Biochemist: What surface of calglandulin does this nanobody cover? Here are the sequences, numbered sequentially along each chain rather than by an antibody scheme.

Calglandulin: MANRLSEGDLRELKDAFALFDQDGDGLITSKEVVTVMRSLGKNPTESEVRSIVGEIEAYKGKVDFPRFLSVMARRTSRHGTLP

Starting nanobody: EVQLLESGGGLVQAGDSLRLSCAASGRTSILKSMGWFRQAPGKEREFVAAITLIVGKTYYADSVKGRFTISRDNAKNTVYLQMNSLKPEDTAIYYCAAASRFTASRIREPSAYDYWGQGTQVTVSS

Co-folded model of the target and the binder:
Amino acid sequence: MANRLSEGDLRELKDAFALFDQDGDGLITSKEVVTVMRSLGKNPTESEVRSIVGEIEAYKGKVDFPRFLSVMARRTSRHGTLP
Amino acid sequence: EVQLLESGGGLVQAGDSLRLSCAASGRTSILKSMGWFRQAPGKEREFVAAITLIVGKTYYADSVKGRFTISRDNAKNTVYLQMNSLKPEDTAIYYCAAASRFTASRIREPSAYDYWGQGTQVTVSS
């Protein structure tokens, strides 16, 4: 069973990504990904932040929207199960 | 809960300036954007300006570009609307609005905002 984002949640993630994609090149930085995560209440641990940042740096320091969605989906279990 | 309180409205002459303030209180850490809408008698509420709180990107209605500036006090949860070169057509009740979700694609739409102030009257006489 795939966990699917609601249309409203997906629209919000698209809006967040577009907001941080200041150059319009379709990419955002690891710092920006973490900022969105925190803004949405996901509260990653320091270890999780280092892991996410390290993974994104392996992709030349920025991610496109599909990769951003992959990162956000990986961490939603903590968000979805907390109050 | 978030509460918004506008201030700075009043009666001025055409060509004058006014500065509106909107102070947010309560659970302000959830807010992603704040903006201003206005409503003149017999008209629908219309978008004036907005600012995204994390990035600081600003948006303006065409009718106010070059005359109005939206800004934010980083030390406080307060947003300002500097209104220069006021015209009688700017007469309206000005409402502060805030959104708790990322809504950049809908920033100009009232439905994108889930918190509203009570409004402050701006009257511009000729």

Structural biologist: It covers a largely helical patch, where the target's acidic D9, E12 and D15 adjoin the hydrophobic A16, L19, F20 and L40. The nanobody's CDR2 loop lies against target L19 and F20, CDR3 spans the acidic and hydrophobic parts, and K32 in CDR1 hydrogen-bonds to the backbone of target S39. All the structures and changes in binding here are computed, with nothing measured in a lab.

Biochemist: What does the nanobody substitution T52S do?

Structural biologist: Predicted affinity is far lower. In the starting design, T52 in CDR2 rests against target L19, but with serine the complex cannot be modelled reliably. Serine keeps the hydroxyl and loses a methyl group, which suggests that this small nonpolar contact matters.

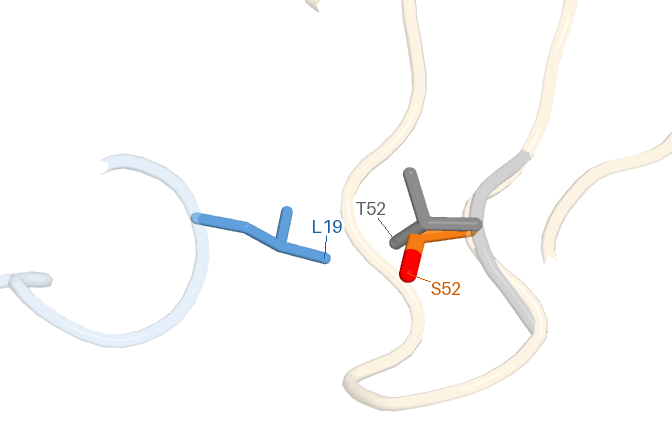
T52S beside target L19, overlaid on the earlier pose, with the old side chain gray, the new one orange and the target blue. The close-ups each come from a single predicted structure, whose polar contacts are dashed; a bond that most other predictions lack is treated as absent in the text.

Biochemist: How about I30T+T103I+R108P?

Structural biologist: That variant ranks far below the start, and its placement is uncertain. Beforehand, binder I30 and R108 make no consistent target contact, and T103 only grazes target D15, so the contacts don't explain the drop. Proline might distort CDR3, but the three effects can't be separated.

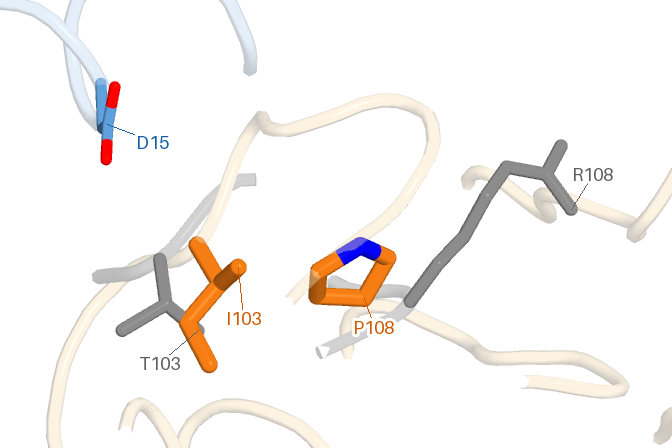
T103I and R108P, with target D15.

Biochemist: And R101N on its own?

Structural biologist: It is strongly disfavored by the calculation. R101 in CDR3 forms salt bridges with target D9 and E12 and lies along E12. The variant has no dependable binding geometry, plausibly because short, neutral asparagine has neither the reach nor the charge to pair with those carboxylates.

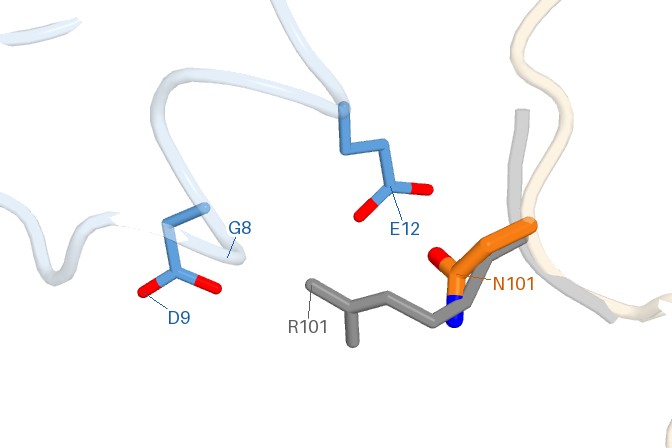
R101N overlaid on the earlier pose, with target G8, D9 and E12.

Biochemist: What happens next door with F102T?

Structural biologist: It ranks much lower than the start. Binder F102 sits at the center of the site, touching target E12, D15, A16, L19, F20, S39 and L40, while its backbone hydrogen-bonds to E12. No clear arrangement emerges with threonine, which is probably too small and polar to replace the ring.

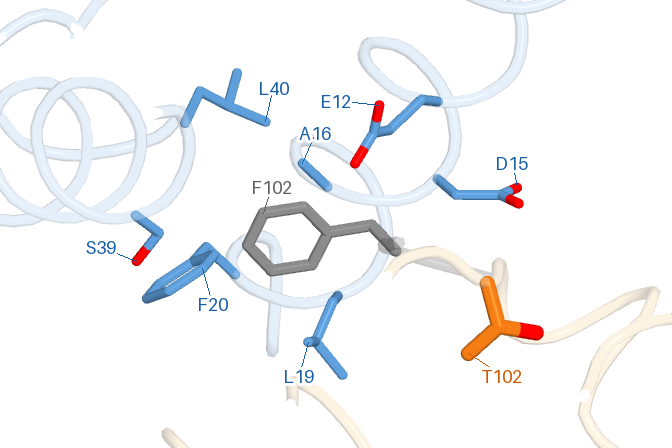
F102T on the earlier pose, among target E12, D15, A16, L19, F20, S39 and L40.

Biochemist: How does T52R+S105L+R106D fare?

Structural biologist: Its predicted affinity is much lower, and the new contacts can't be assigned. Binder R106 sits near the like-charged target R11, so aspartate looks reasonable there. However, leucine removes the S105 hydroxyl that hydrogen-bonds to target D15, and T52R brings a long, charged side chain to the position beside target L19. Either could outweigh any relief of repulsion.

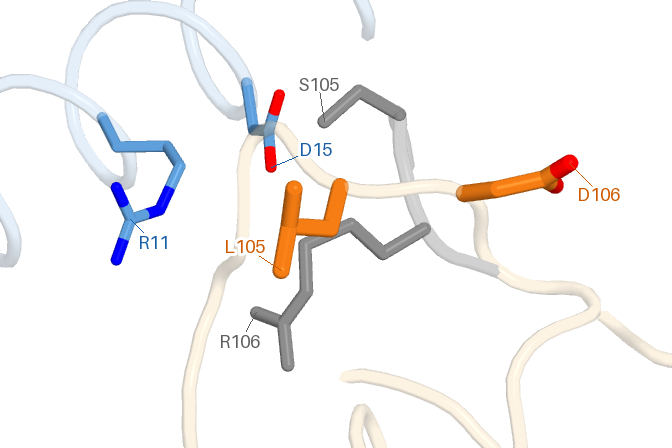
S105L and R106D on the earlier pose, with target R11 and D15.

Biochemist: What about T52L?

Structural biologist: The calculation disfavors it heavily. Threonine's contact with target L19 gives way to a complex too uncertain to interpret. Since both the smaller serine and the more hydrophobic leucine rank far lower, I infer that this position depends on size and shape.

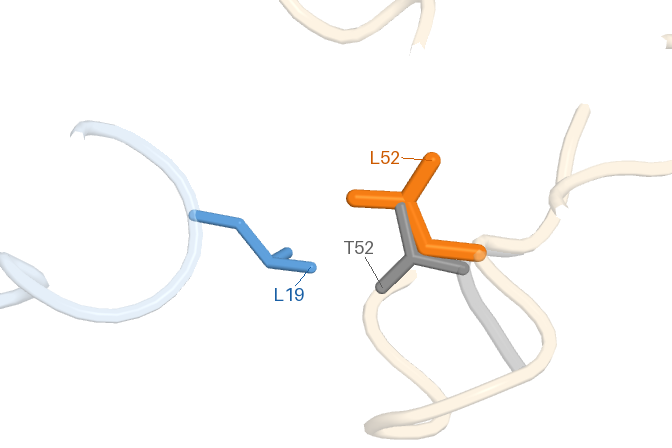
T52L, with target L19.

Biochemist: And K57I+Y59R+F102Y?

Structural biologist: This ranks far lower than the start, with no trustworthy placement. In the starting CDR2, K57 leans on target L19 and Y59 brushes it. The variant changes both while adding a hydroxyl to the central ring at 102, so the loss can't be pinned on one substitution.

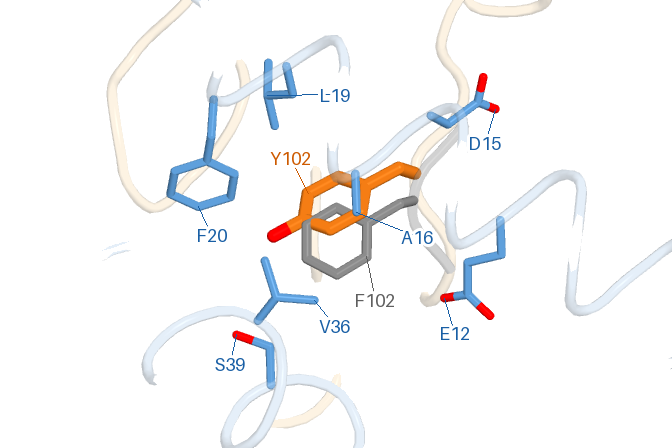
F102Y on the earlier pose, with target E12, D15, A16, L19, F20, V36 and S39.

Biochemist: What does R101S give?

Structural biologist: Predicted affinity is lower. Serine only skims target E12, and arginine's salt bridges to D9 and E12 are gone, which probably explains the decline. The contacts don't show why serine costs less than asparagine.

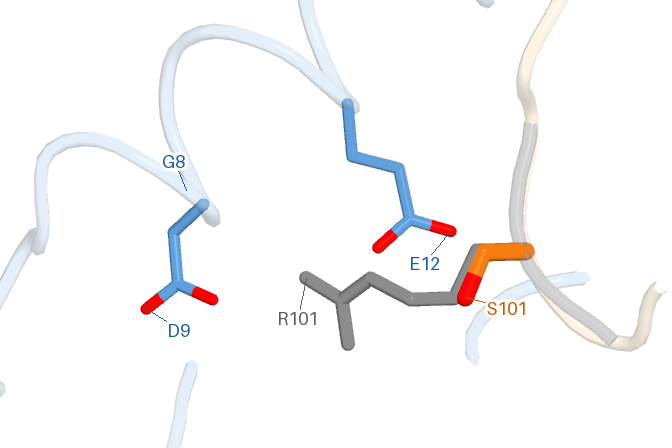
R101S, with target G8, D9 and E12.

Biochemist: How does F102V compare with the start?

Structural biologist: It ranks far lower. The ring's broad contact across the target helices is replaced by an unresolved interface. Valine is nonpolar, yet it fares like the similarly shaped threonine, suggesting that hydrophobicity without a large ring is insufficient here.

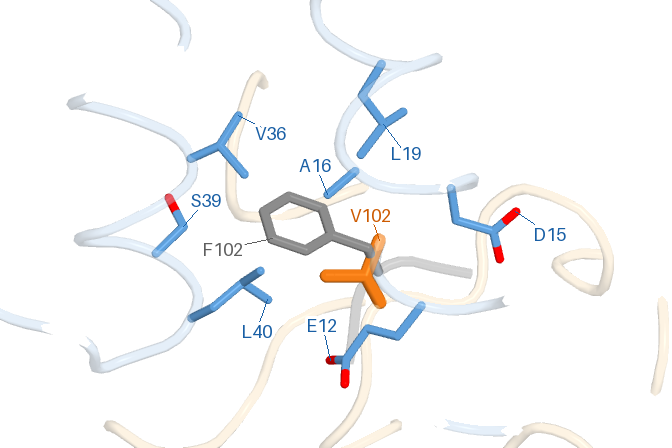
F102V, with target E12, D15, A16, L19, V36, S39 and L40.

Biochemist: What about A104S?

Structural biologist: Predicted affinity is higher, making this the best design so far. A104 in CDR3 makes only glancing contact with target D15, whereas serine hydrogen-bonds to the D15 backbone. The likely benefit is an extra polar anchor for very little added bulk. A104S is carried forward.

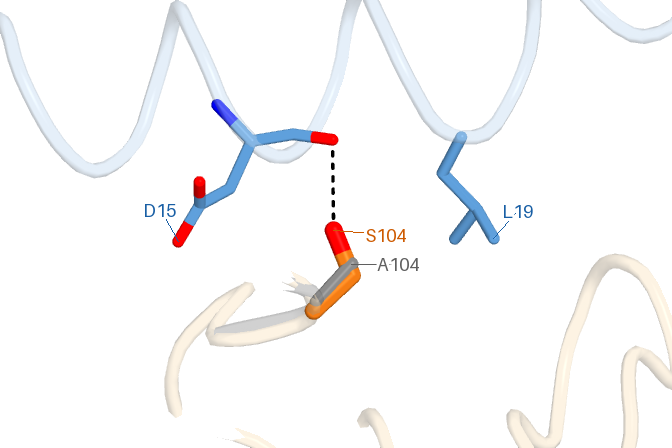
A104S, with target D15 and L19.

Biochemist: On that background, what does T52I do?

Structural biologist: It ranks lower than the best design so far. Isoleucine touches target L19 as threonine does, and binder R106 gains contact with target R11. But binder K57 loses its contact with L19, and binder F102 loses target F20. Isoleucine shares threonine's branching near the backbone, which may preserve the local fit while its extra bulk shifts the neighbors. T52 stays.

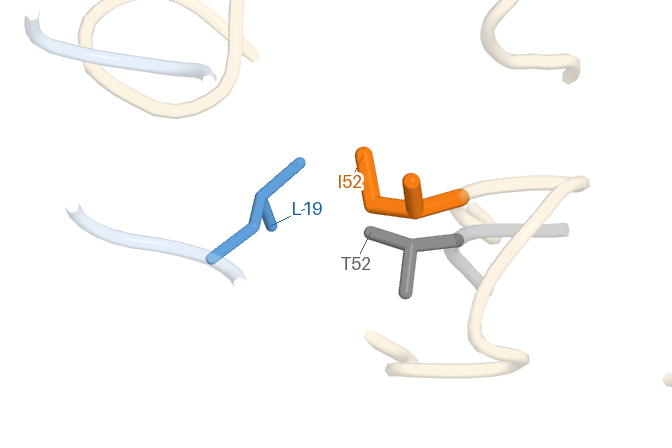
T52I, with target L19.

Biochemist: And G56E+F102Y+T103I?

Structural biologist: That combination is favored by the calculation, and all three substitutions join A104S in the best design so far. Binder Y102 keeps phenylalanine's contacts and adds a hydrogen bond to target S39. E56, like the glycine it replaces, has no persistent target contact, and I103 still only grazes target D15. Binder R106 also comes to rest against target R11.

Tyrosine is an appealing explanation, since its ring suits the hydrophobic patch and its hydroxyl suits the serine, but no variant isolates it. F102Y and T103I each appear in an earlier variant that ranks far lower, so the accompanying residues evidently matter.

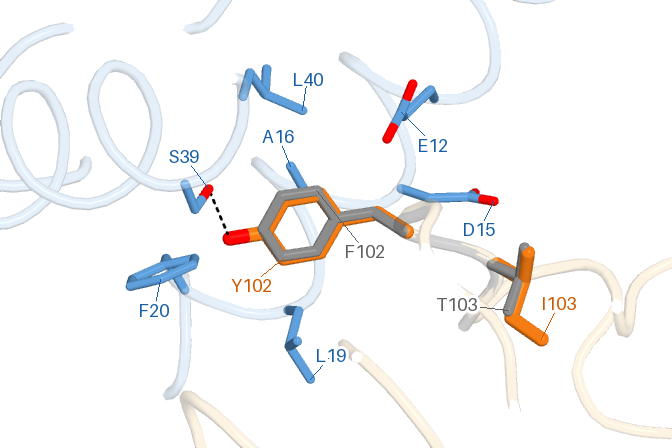
F102Y and T103I, with target E12, D15, A16, L19, F20, S39 and L40.

Biochemist: From there, how does Y59W+R101F+R106Q do?

Structural biologist: It has lower predicted affinity. Binder F101 still lies against target E12, but lacks arginine's salt bridges to D9 and E12 and the hydrogen bond it now makes to the target's G8 backbone. W59 loses tyrosine's light touch on target L19. Q106 removes the like-charge pairing with target R11, along with most of that contact. The lost salt bridges are the likeliest cause, given the single substitutions at 101.

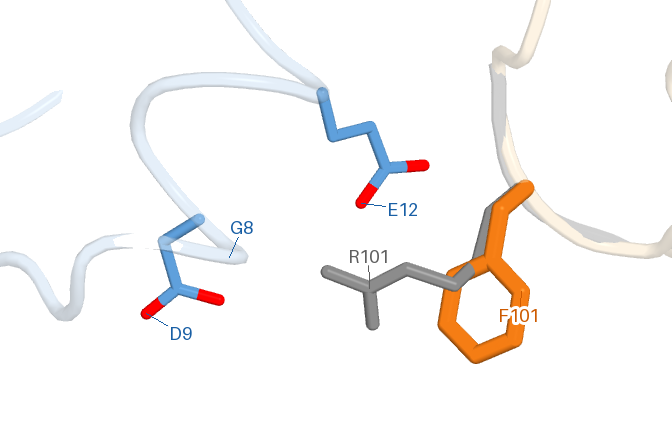
R101F, with target G8, D9 and E12.

Biochemist: What about R101H+S104R+R106W?

Structural biologist: It ranks far below the best design so far, and the nanobody can't be placed with confidence. Histidine is shorter than arginine and mostly neutral, so probably a poorer partner for target D9 and E12. S104R replaces the small residue bonded to target D15, and R106W introduces a bulky ring at the position facing target R11. Any of these could contribute.

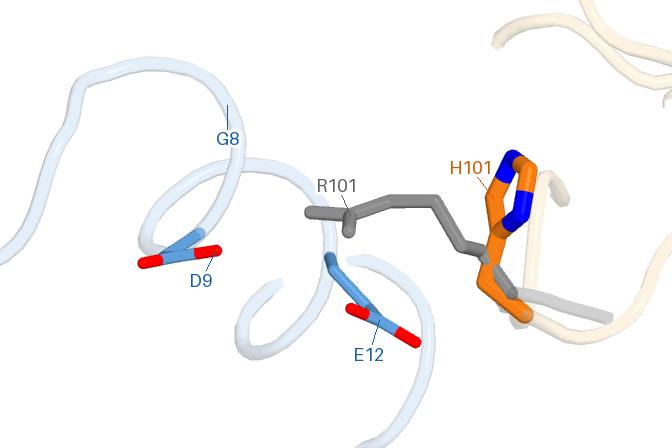
R101H on the earlier pose, with target G8, D9 and E12.

Biochemist: And Y59H+R101I+Y102N?

Structural biologist: Predicted affinity is much lower, with no reliable picture of the new contacts. Isoleucine cannot form R101's salt bridges, and asparagine is unlikely to cover target A16, L19, F20 and L40 as Y102 does. Those losses probably outweigh the change at Y59, on the fringe of the interface.

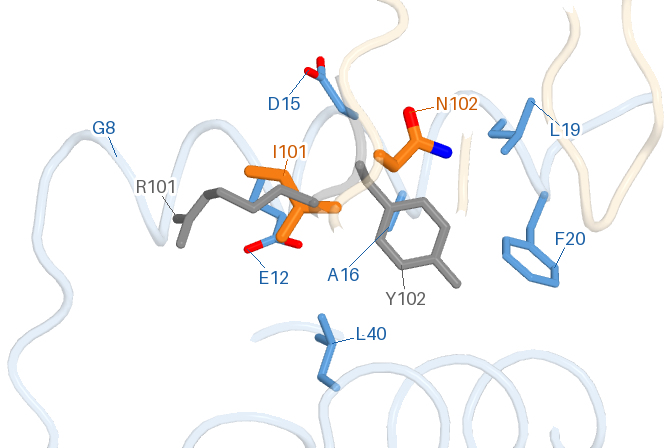
Y102N and R101I on the earlier pose, with target G8, E12, D15, A16, L19, F20 and L40.

Biochemist: How does R101Y+Y102M+I103Q come out?

Structural biologist: It is strongly disfavored by the calculation, and its binding geometry is unclear. Tyrosine at 101 offers no positive charge to target D9 and E12. Methionine at 102 is hydrophobic, but lacks the flat ring and the hydroxyl for target S39. I103 has only marginal contact with target D15, so I suspect the other two substitutions, though none is isolated.

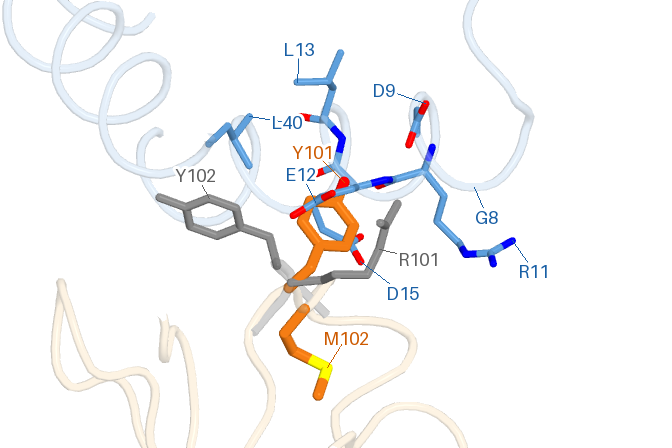
Y102M and R101Y, with target G8, D9, R11, E12, L13, D15 and L40.

Biochemist: Which design is best overall?

Structural biologist: The one carrying G56E+F102Y+T103I+A104S. Its predicted affinity is far higher than the starting design's, and its interface is modelled with confidence.

Final nanobody: EVQLLESGGGLVQAGDSLRLSCAASGRTSILKSMGWFRQAPGKEREFVAAITLIVEKTYYADSVKGRFTISRDNAKNTVYLQMNSLKPEDTAIYYCAAASRYISSRIREPSAYDYWGQGTQVTVSS

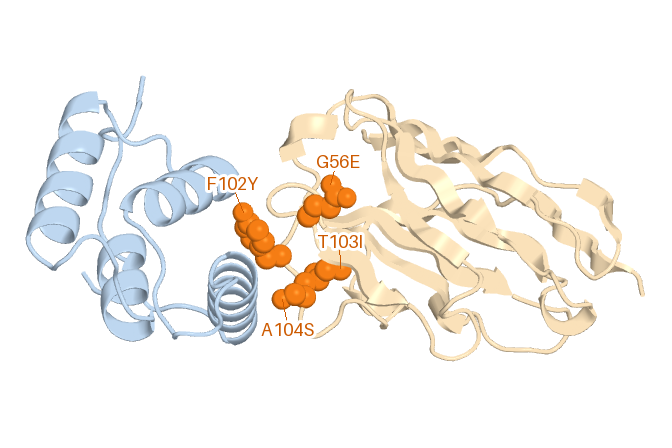
The whole final complex, with calglandulin pale blue, the nanobody pale orange and the side chains that differ from the start as orange spheres.

Biochemist: So what does this target want from a binder?

Structural biologist: The predictions favor a CDR3 that serves both halves of the patch. Arginine at 101 pairs with target D9 and E12. An aromatic ring at 102 covers target A16, L19, F20 and L40, with tyrosine also bonding to S39. Small serines at 104 and 105 hydrogen-bond to target D15. Around that core, the best design keeps T52, I54, V55 and K57 against the target's L19 and F20 surface, and K32 against target S39.

The calculations disfavor neutral replacements at 101 and nonaromatic ones at 102. At 52, they prefer threonine to both the smaller serine and the bulkier side chains tried. Every variant that removes the like-charge pairing between binder R106 and target R11 also changes these core positions and ranks lower, so relieving it is not predicted to be worth that trade.